Target, an ester cyclase from an unclassified Streptomyces: MYRNLKSAGALKADRTVCPFRPFPCTLLGSAGVLASSAWMRFAFTDLRFPITATVGNDSQVWVRLRMQDRHTSPFVRFRDGALDQATPPTGRDIDFEQIHILDLRDGQVIGHEAVRDDITMLGQLGVFPPNPAVGLRMVGWKLTGKATRAAALVSAAAAAAAGSPSANATSTD

Starting design, a 74-residue minibinder: SFFDEFEEYGLFDLFASALLGEGPEEPSEEDAARLMNLLLDLIMRKLEESSSSDEPVTLTLDDLMEVPAEFFNQ

Modelled complex:
């Protein structure tokens, strides 16, 4: 089922009813953003978004872009602050389309939704159609402790980033 | 499902997830709108700076992280 983010409603979702957090912790505010950025830097070592088109008027801006990366780092998902699963690195490139739609009122963004070609991304990673070999690799990572070690590395990076707001603040001034 | 995992790696979805929280530190509607406007301003600035170039404008993770840094620095 394809999901669209609705305007302010998606931004206000209660954490207790949103079970899917890829981040290693449940911190809020600036610490949470810094922890999330550390997770993203760990997972996506060469993340790029070339913008291929924009269209807009007084009511909407549509941004068409591609999400590009080379998958050389494990994707580690957390649920309620604990390791849920880890996807071993595939060594493959991803390059897929997203369209982001920003609703405007008086020149200000009041809503957002997106269309993402996630099926293409999953095909590029070799995990769609469903593939028993991928499942076996994930089980192997779990049994050998690689998933736990990857989660520990991600959690340490996120904690370090969240504990160092002055360094990040300095870089933005 | 497996698809749900990868869906959460989208740019705006990651910012939305970082803003989603509980209690008094949860951002107001005004703060959420301000963050999204900073993101749009970043995109428009990048497009304007490159208007004379034939190469596509490319956002990197470092570019995108200017948005929360600016938001929390104010």
């Amino acid at each position: 089922m394809y999901r669209n983010l609705k305007s302010a409603g998606a931004l206000k979702a209660d954490r207790t009813v949103c079970p899917f957090r890829p981040f290693p912790c449940t911190l809020l505010g600036s610490a949470g953003v810094l922890a999330s950025s550390a997770w993203m830097r760990f997972a996506f070592t060469d993340l790029r978004f070339p913008i291929t088109a924009t269209v807009g008027n007084d009511s909407q801006v549509w941004v068409r872009l591609r999400m590009q990366d080379r998958h050389t780092s494990p994707f580690v998902r957390f649920r309620d602050g604990a390791l849920d699963q880890a996807t071993p690195p595939t060594g493959r490139d991803i390059d897929f389309e997203q369209i982001h739609i920003l609703d405007l009122r008086d020149g200000q963004v009041i809503g957002h939704e997106a269309v993402r070609d996630d099926i293409t991304m999953l095909g590029q990673l070799g995990v769609f159609p469903p593939n028993p070999a991928v499942g076996l690799r994930m089980v192997g990572w779990k049994l050998t402790g690689k998933a736990t070690r990857a989660a520990a590395l991600v959690s340490a990076a996120a904690a370090a980033a969240a504990g160092s707001p002055s360094a990040n603040a300095t870089s933005t001034d | 499902s497996f698809f749900d995992e990868f869906e959460e790696y989208g740019l705006f979805d990651l910012f939305a997830s970082a803003l989603l929280g509980e209690g008094p530190e949860e951002p107001s509607e005004e703060d959420a709108a301000r963050l999204m406007n900073l993101l749009l301003d970043l995109i428009m600035r990048k497009l304007e700076e490159s208007s004379s170039s034939d190469e596509p404008v490319t956002l990197t993770l470092d570019d995108l992280m200017e948005v929360p840094a600016e938001f929390f620095n104010q």

The site combines nonpolar patches with exposed arginines. Binder helix 1 rests on target F75, M121, L122 and L125, while helix 2 reaches target M40, H100 and R116. Helix 3 covers target L102 and V109, the next loop pairs with the backbone of target F49 and I51, and helix 4 runs from target R41 to G29.

All structures here are predictions, and changes in binding are a computer model's assessment of them, not measurements. Each variant mutates the working design, the best binder so far.

## Variant 1

Binder G10 grazes target Q98 and R116, and binder E29 has no steady partner. What follows from G to S at position 10 and E to H at position 29?

Result: The variant scores level with the working design, which stays. S10 hydrogen-bonds to target R116, but binder E7 loses its backbone bond to that arginine, so the changes may cancel. H29 only brushes the target.

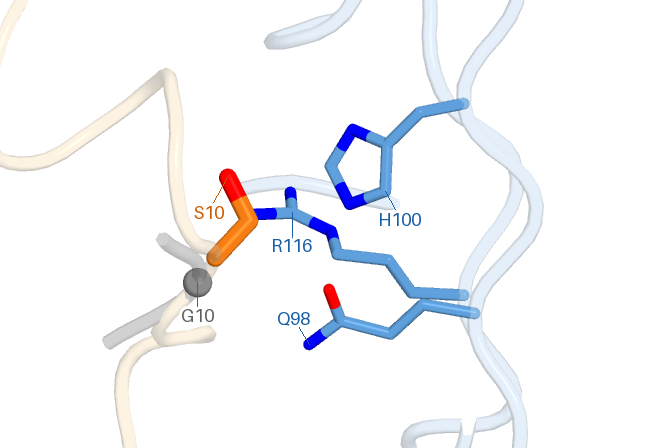
G to S at position 10 (old side chain gray, new orange), with target Q98, H100 and R116 in blue. The close-ups each come from a single predicted structure, whose polar contacts are dashed; the text goes by what most predictions agree on, which may be fewer bonds.

## Variant 2

In helix 3, I43 lightly touches target I51 and binder L47 packs against it. How do I to E at position 43 and L to R at position 47 fare?

Result: This pair scores far below the working design and is dropped. The binder cannot be placed with confidence, so its new contacts are unknown. Charged side chains plausibly suit this nonpolar patch poorly.

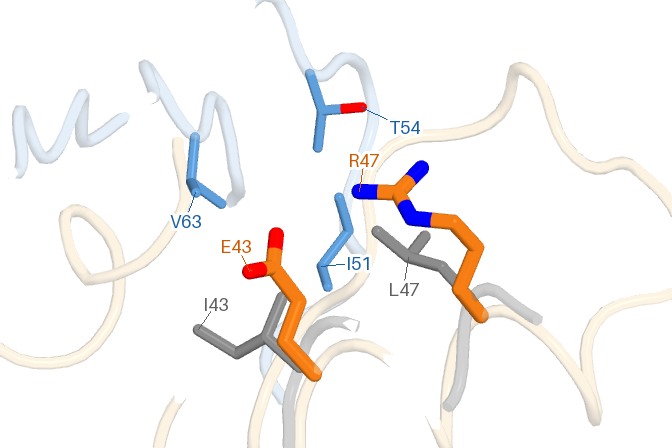
I to E at position 43 and L to R at position 47, overlaid on the earlier pose beside target I51, T54 and V63.

## Variant 3

Binder F6 nestles among target F75, M121, L122, L125 and V127, and binder L14 meets target M40. What happens with F to H at position 6 and L to F at position 14?

Result: The score hardly moves, and the working design stands. In a shifted pose, H6 only skims target R116 and M121, while F14 still meets target M40. The contacts do not explain why the lost packing costs so little.

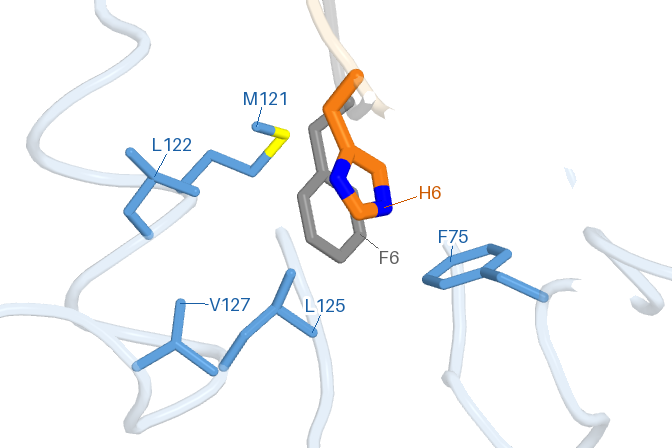
F to H at position 6, with target F75, M121, L122, L125 and V127.

## Variant 4

Binder L47 leans on target I51, and binder D62 forms a salt bridge with target R41. What do L to I at position 47 and D to N at position 62 do?

Result: They score about even with the working design and are not kept. The pose shifts, I47 meets target T54, and N62 hydrogen-bonds to target R41. Similar contacts probably stand in for the old ones.

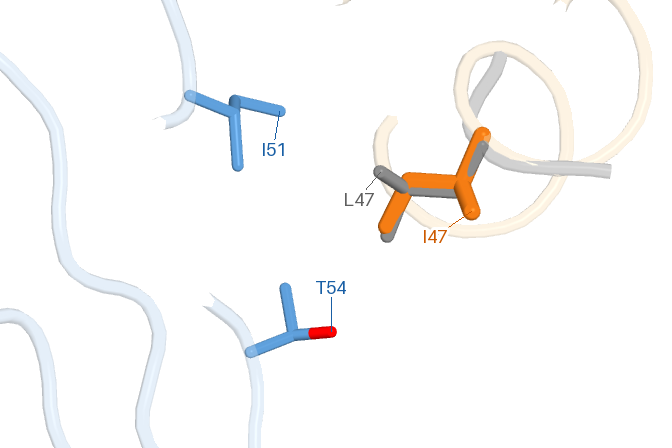
L to I at position 47, with target I51 and T54.

## Variant 5

Binder F12 lies against target H100 and H112, while binder A33 just reaches target V109. What comes of F to I at position 12 and A to I at position 33?

Result: Predicted binding is about the same, so neither is adopted. The binder shifts, I12 retains target H112 but not H100, and I33 remains marginal. A smaller nonpolar residue seems tolerable at position 12.

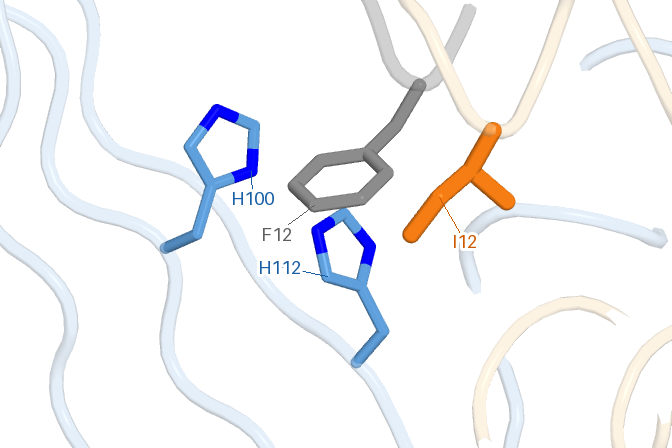
F to I at position 12, with target H100 and H112.

## Variant 6

Binder D13 pairs with the charge of target R116, and binder L61 rests on target M40 and R41. How does the design respond to D to S at position 13 and L to Y at position 61?

Result: It scores on a par with the working design, which remains. The pose shifts and S13 lacks the salt bridge, while Y61 packs against target S37 and R41 and hydrogen-bonds to the former's backbone. Gain may offset loss.

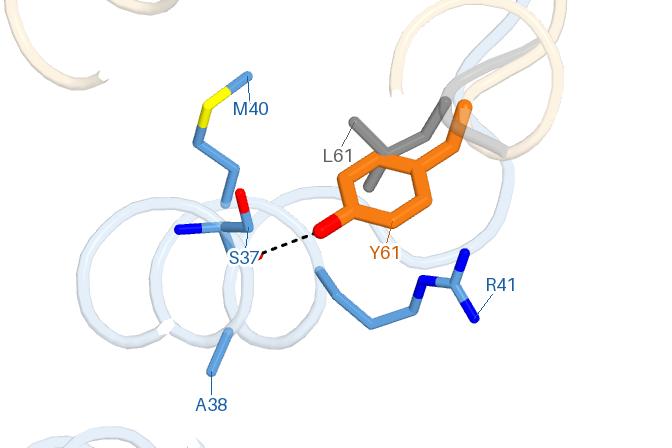
L to Y at position 61, with target S37, M40 and R41.

## Variant 7

Binder Y9, in the loop after helix 1, touches target W39, F44 and F75; binder L61 touches target M40 and R41. What about Y to F at position 9 and L to F at position 61?

Result: The variant scores above the working design and replaces it. F9 sits among target F44, M67, F75 and M121, its backbone bonding to target Q98. F61 covers target S37, M40 and R41. Losing the hydroxyl probably helps ring 9 settle into nonpolar surroundings, though either mutation could supply the gain.

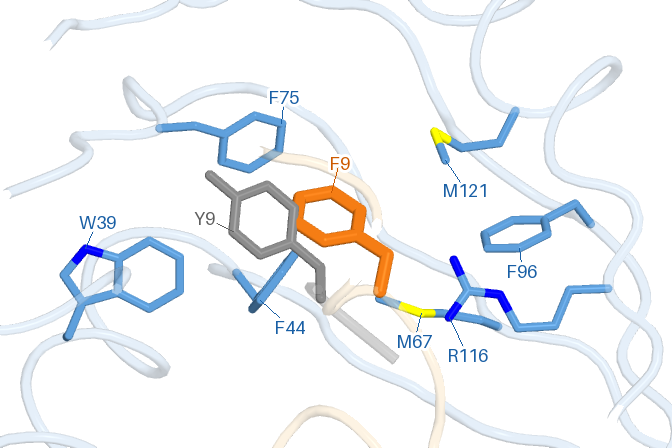
Y to F at position 9, with target W39, F44, M67, F75 and M121.

## Variant 8

The backbone of binder E7 bonds to target R116, and binder A18 grazes target F23, V33, S36 and M40. Where do E to S at position 7 and A to I at position 18 lead?

Result: The score falls below the working design's, and both are discarded. S7 keeps the backbone bond and I18 presses on target M40, but binder E22 loses a salt bridge to target R21. Isoleucine may crowd its niche, or the charge at position 7 may matter.

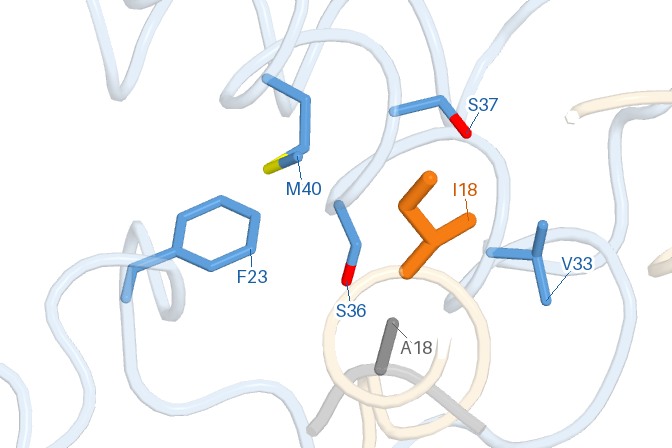
A to I at position 18, with target F23, V33, S36 and M40.

## Variant 9

Binder S17 now only brushes target F23, while binder D62 bridges to target R41. What is the effect of S to F at position 17 and D to E at position 62?

Result: Scoring below the working design, the pair is set aside. F17 finds no steady partner, and E62 keeps the bridge. The pose shifts and binder F2 leaves target V127 and M138, suggesting that added bulk disturbs the fit elsewhere.

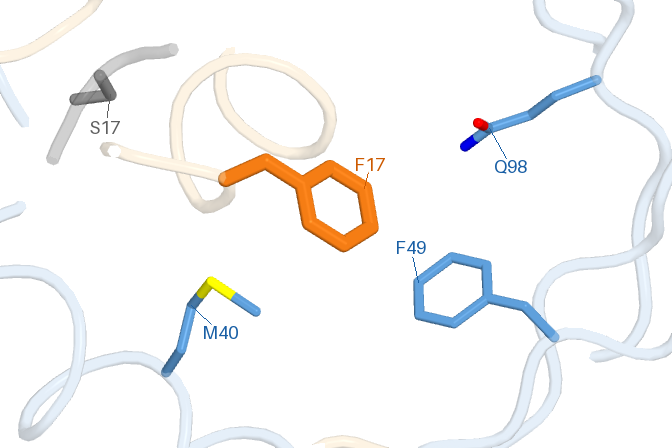
S to F at position 17, with the old binder overlaid on the new pose and target M40, F49 and Q98 drawn.

## Variant 10

Binder E8 contacts target F20, and binder A32 makes no lasting contact. How do E to W at position 8 and A to V at position 32 turn out?

Result: They score below the working design and are dropped. W8 reaches target P22, W39, F44, F75 and R77, while V32 stays unengaged. The binder shifts and its F6 loses target F75, so the large ring may gain contacts at a neighbor's expense.

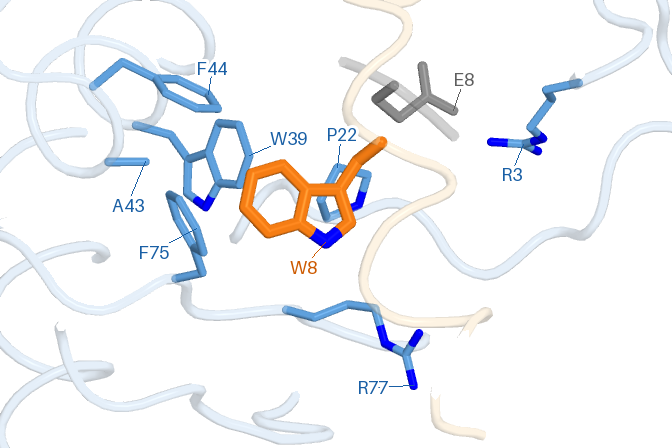
E to W at position 8, with target P22, W39, F44, F75 and R77.

## Variant 11

Binder E7 holds target R116 through its backbone, and binder F12 fits against target H100, L102 and H112. What follows E to H at position 7 and F to Y at position 12?

Result: This variant scores below the working design, which stays. H7 hydrogen-bonds to target R116, but the pose shifts and Y12 moves to target L5 and K6. Since isoleucine was tolerated at position 12, the added hydroxyl is a suspect, although H7 may contribute.

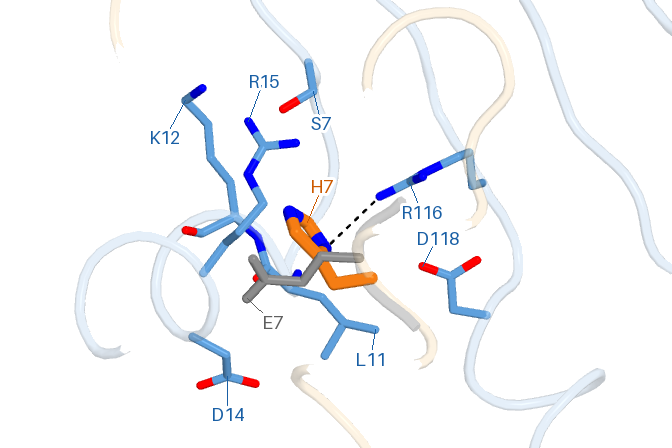
E to H at position 7, with target residues including R15, R116 and D118.

## Variant 12

Binder F3 covers target L122 and V127. Binder L59 touches target I51 and pairs backbones with target F49. What do F to L at position 3 and L to I at position 59 bring?

Result: A score below the working design's rules them out. I59 preserves its contacts, whereas L3 keeps only target L122, and helix 1 loses backbone bonds to target R77 and R116. A looser helix 1 is a plausible cause.

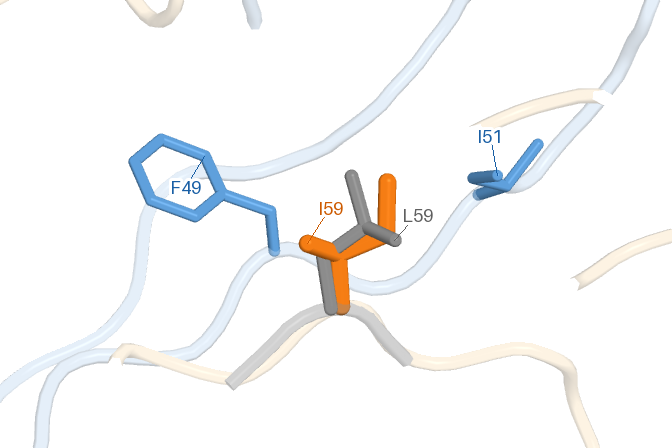
L to I at position 59, with target F49 and I51.

## Variant 13

Binder loop residue E22 touches target F23 and forms a salt bridge with target R21; binder M65 rests on target S37. How do E to K at position 22 and M to D at position 65 fare?

Result: Together they score above the working design, and both are carried forward. K22 only grazes target R21. D65 takes over the salt bridge to target R41 from binder D62, and binder F61 trades target S37 for F44 and L47. This rearrangement may explain the gain, but neither mutation is tested alone.

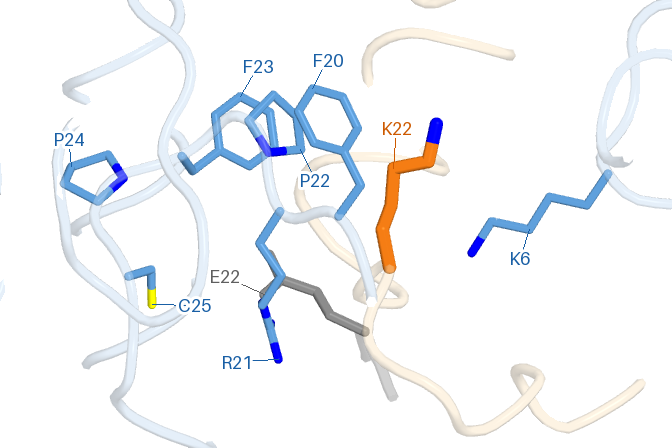
E to K at position 22, with target R21, P22 and F23.

## Variant 14

Binder T58 lies on target R48 and P50, and binder F72 on target G29, S30 and V33. What happens with T to V at position 58 and F to H at position 72?

Result: The variant scores far below the working design and is discarded. V58 keeps the same partners, but H72 has no stable contact and the pose shifts. The more polar ring probably fails to anchor the end of helix 4.

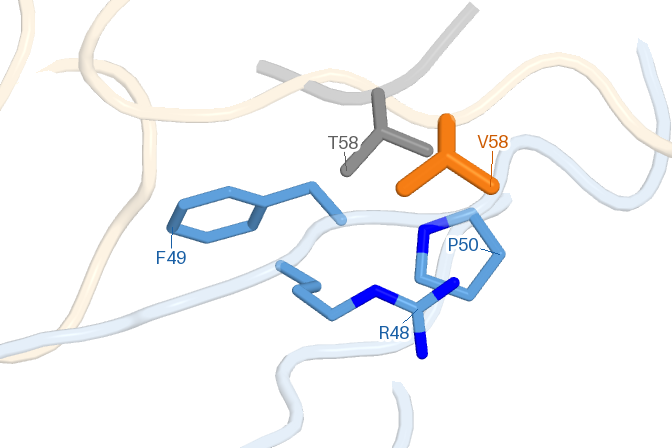
T to V at position 58, with target R48, F49 and P50.

## Variant 15

Binder E8 now skims target P22 and R116, and binder P56 skims target I51. What comes of E to Q at position 8 and P to E at position 56?

Result: The pair scores below the working design and is not kept. Q8 meets target F20 and E56 meets target P50, but binder F15, L19 and L47 lose packing while other contacts form. Removing proline may loosen the loop; the contacts give no clear answer.

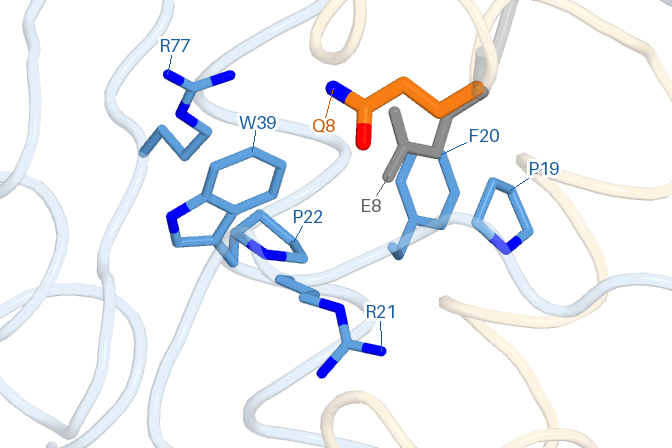
E to Q at position 8, with target F20, R21 and P22.

## Variant 16

Binder P56 lightly touches target I51, and binder F72 covers target G29, S30 and V33. What if P to E at position 56 joins F to H at position 72?

Result: The score lands far below that of the working design, which stands. In a shifted pose, E56 meets target P50 and H72 retains only target S30. Both variants carrying H72 fall steeply, which suggests that the phenylalanine matters.

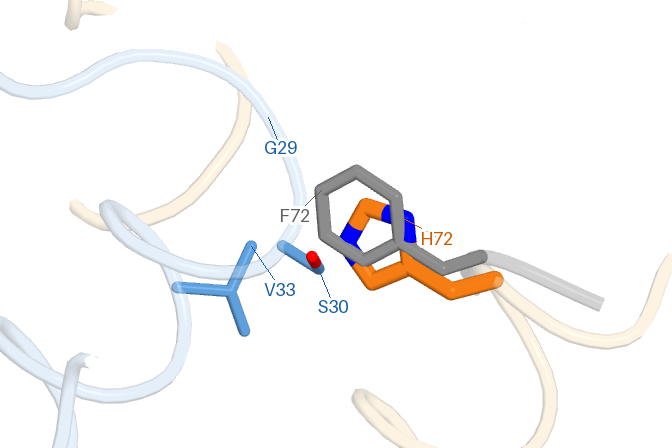
F to H at position 72, with target G29, S30 and V33.

## What the target wants

The best design is variant 13, which carries F9, K22, F61 and D65 and scores far above the start.

Its sequence: SFFDEFEEFGLFDLFASALLGKGPEEPSEEDAARLMNLLLDLIMRKLEESSSSDEPVTLTFDDLDEVPAEFFNQ

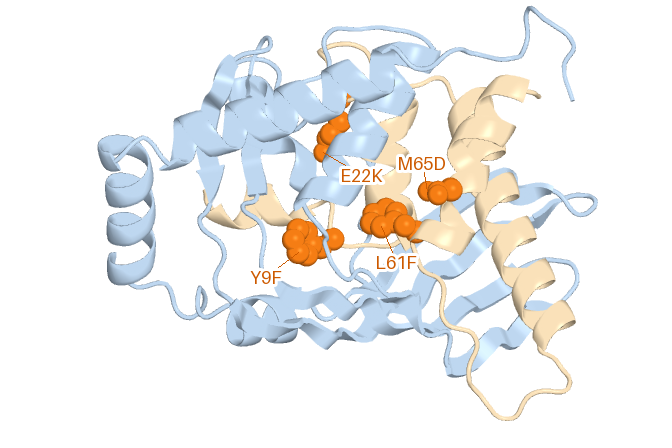
The final complex, target pale blue and binder pale orange, with side chains that differ from the start as orange spheres.

The predictions favor phenylalanine at binder position 9, among target F44, M67, F75 and M121, and at position 61, against target M40 and F44. They also favor aspartate at 65, facing target R41, together with lysine at 22. Each gain belongs to a pair of mutations.

The modelled interface also rests on binder F72 against target V33, binder F3 against target L122, and nonpolar residues at 43 and 47 beside target I51. Binder position 12 appears to suit a nonpolar side chain, while positions 57 and 59 pair with the target's backbone.

The predictions disfavor charges at 43 and 47 together and histidine at 72 most strongly. Less certainly, they argue against extra bulk at 8, 17 or 18 and a hydroxyl on ring 12. New contacts alone do not ensure better predicted binding, particularly when established ones are lost.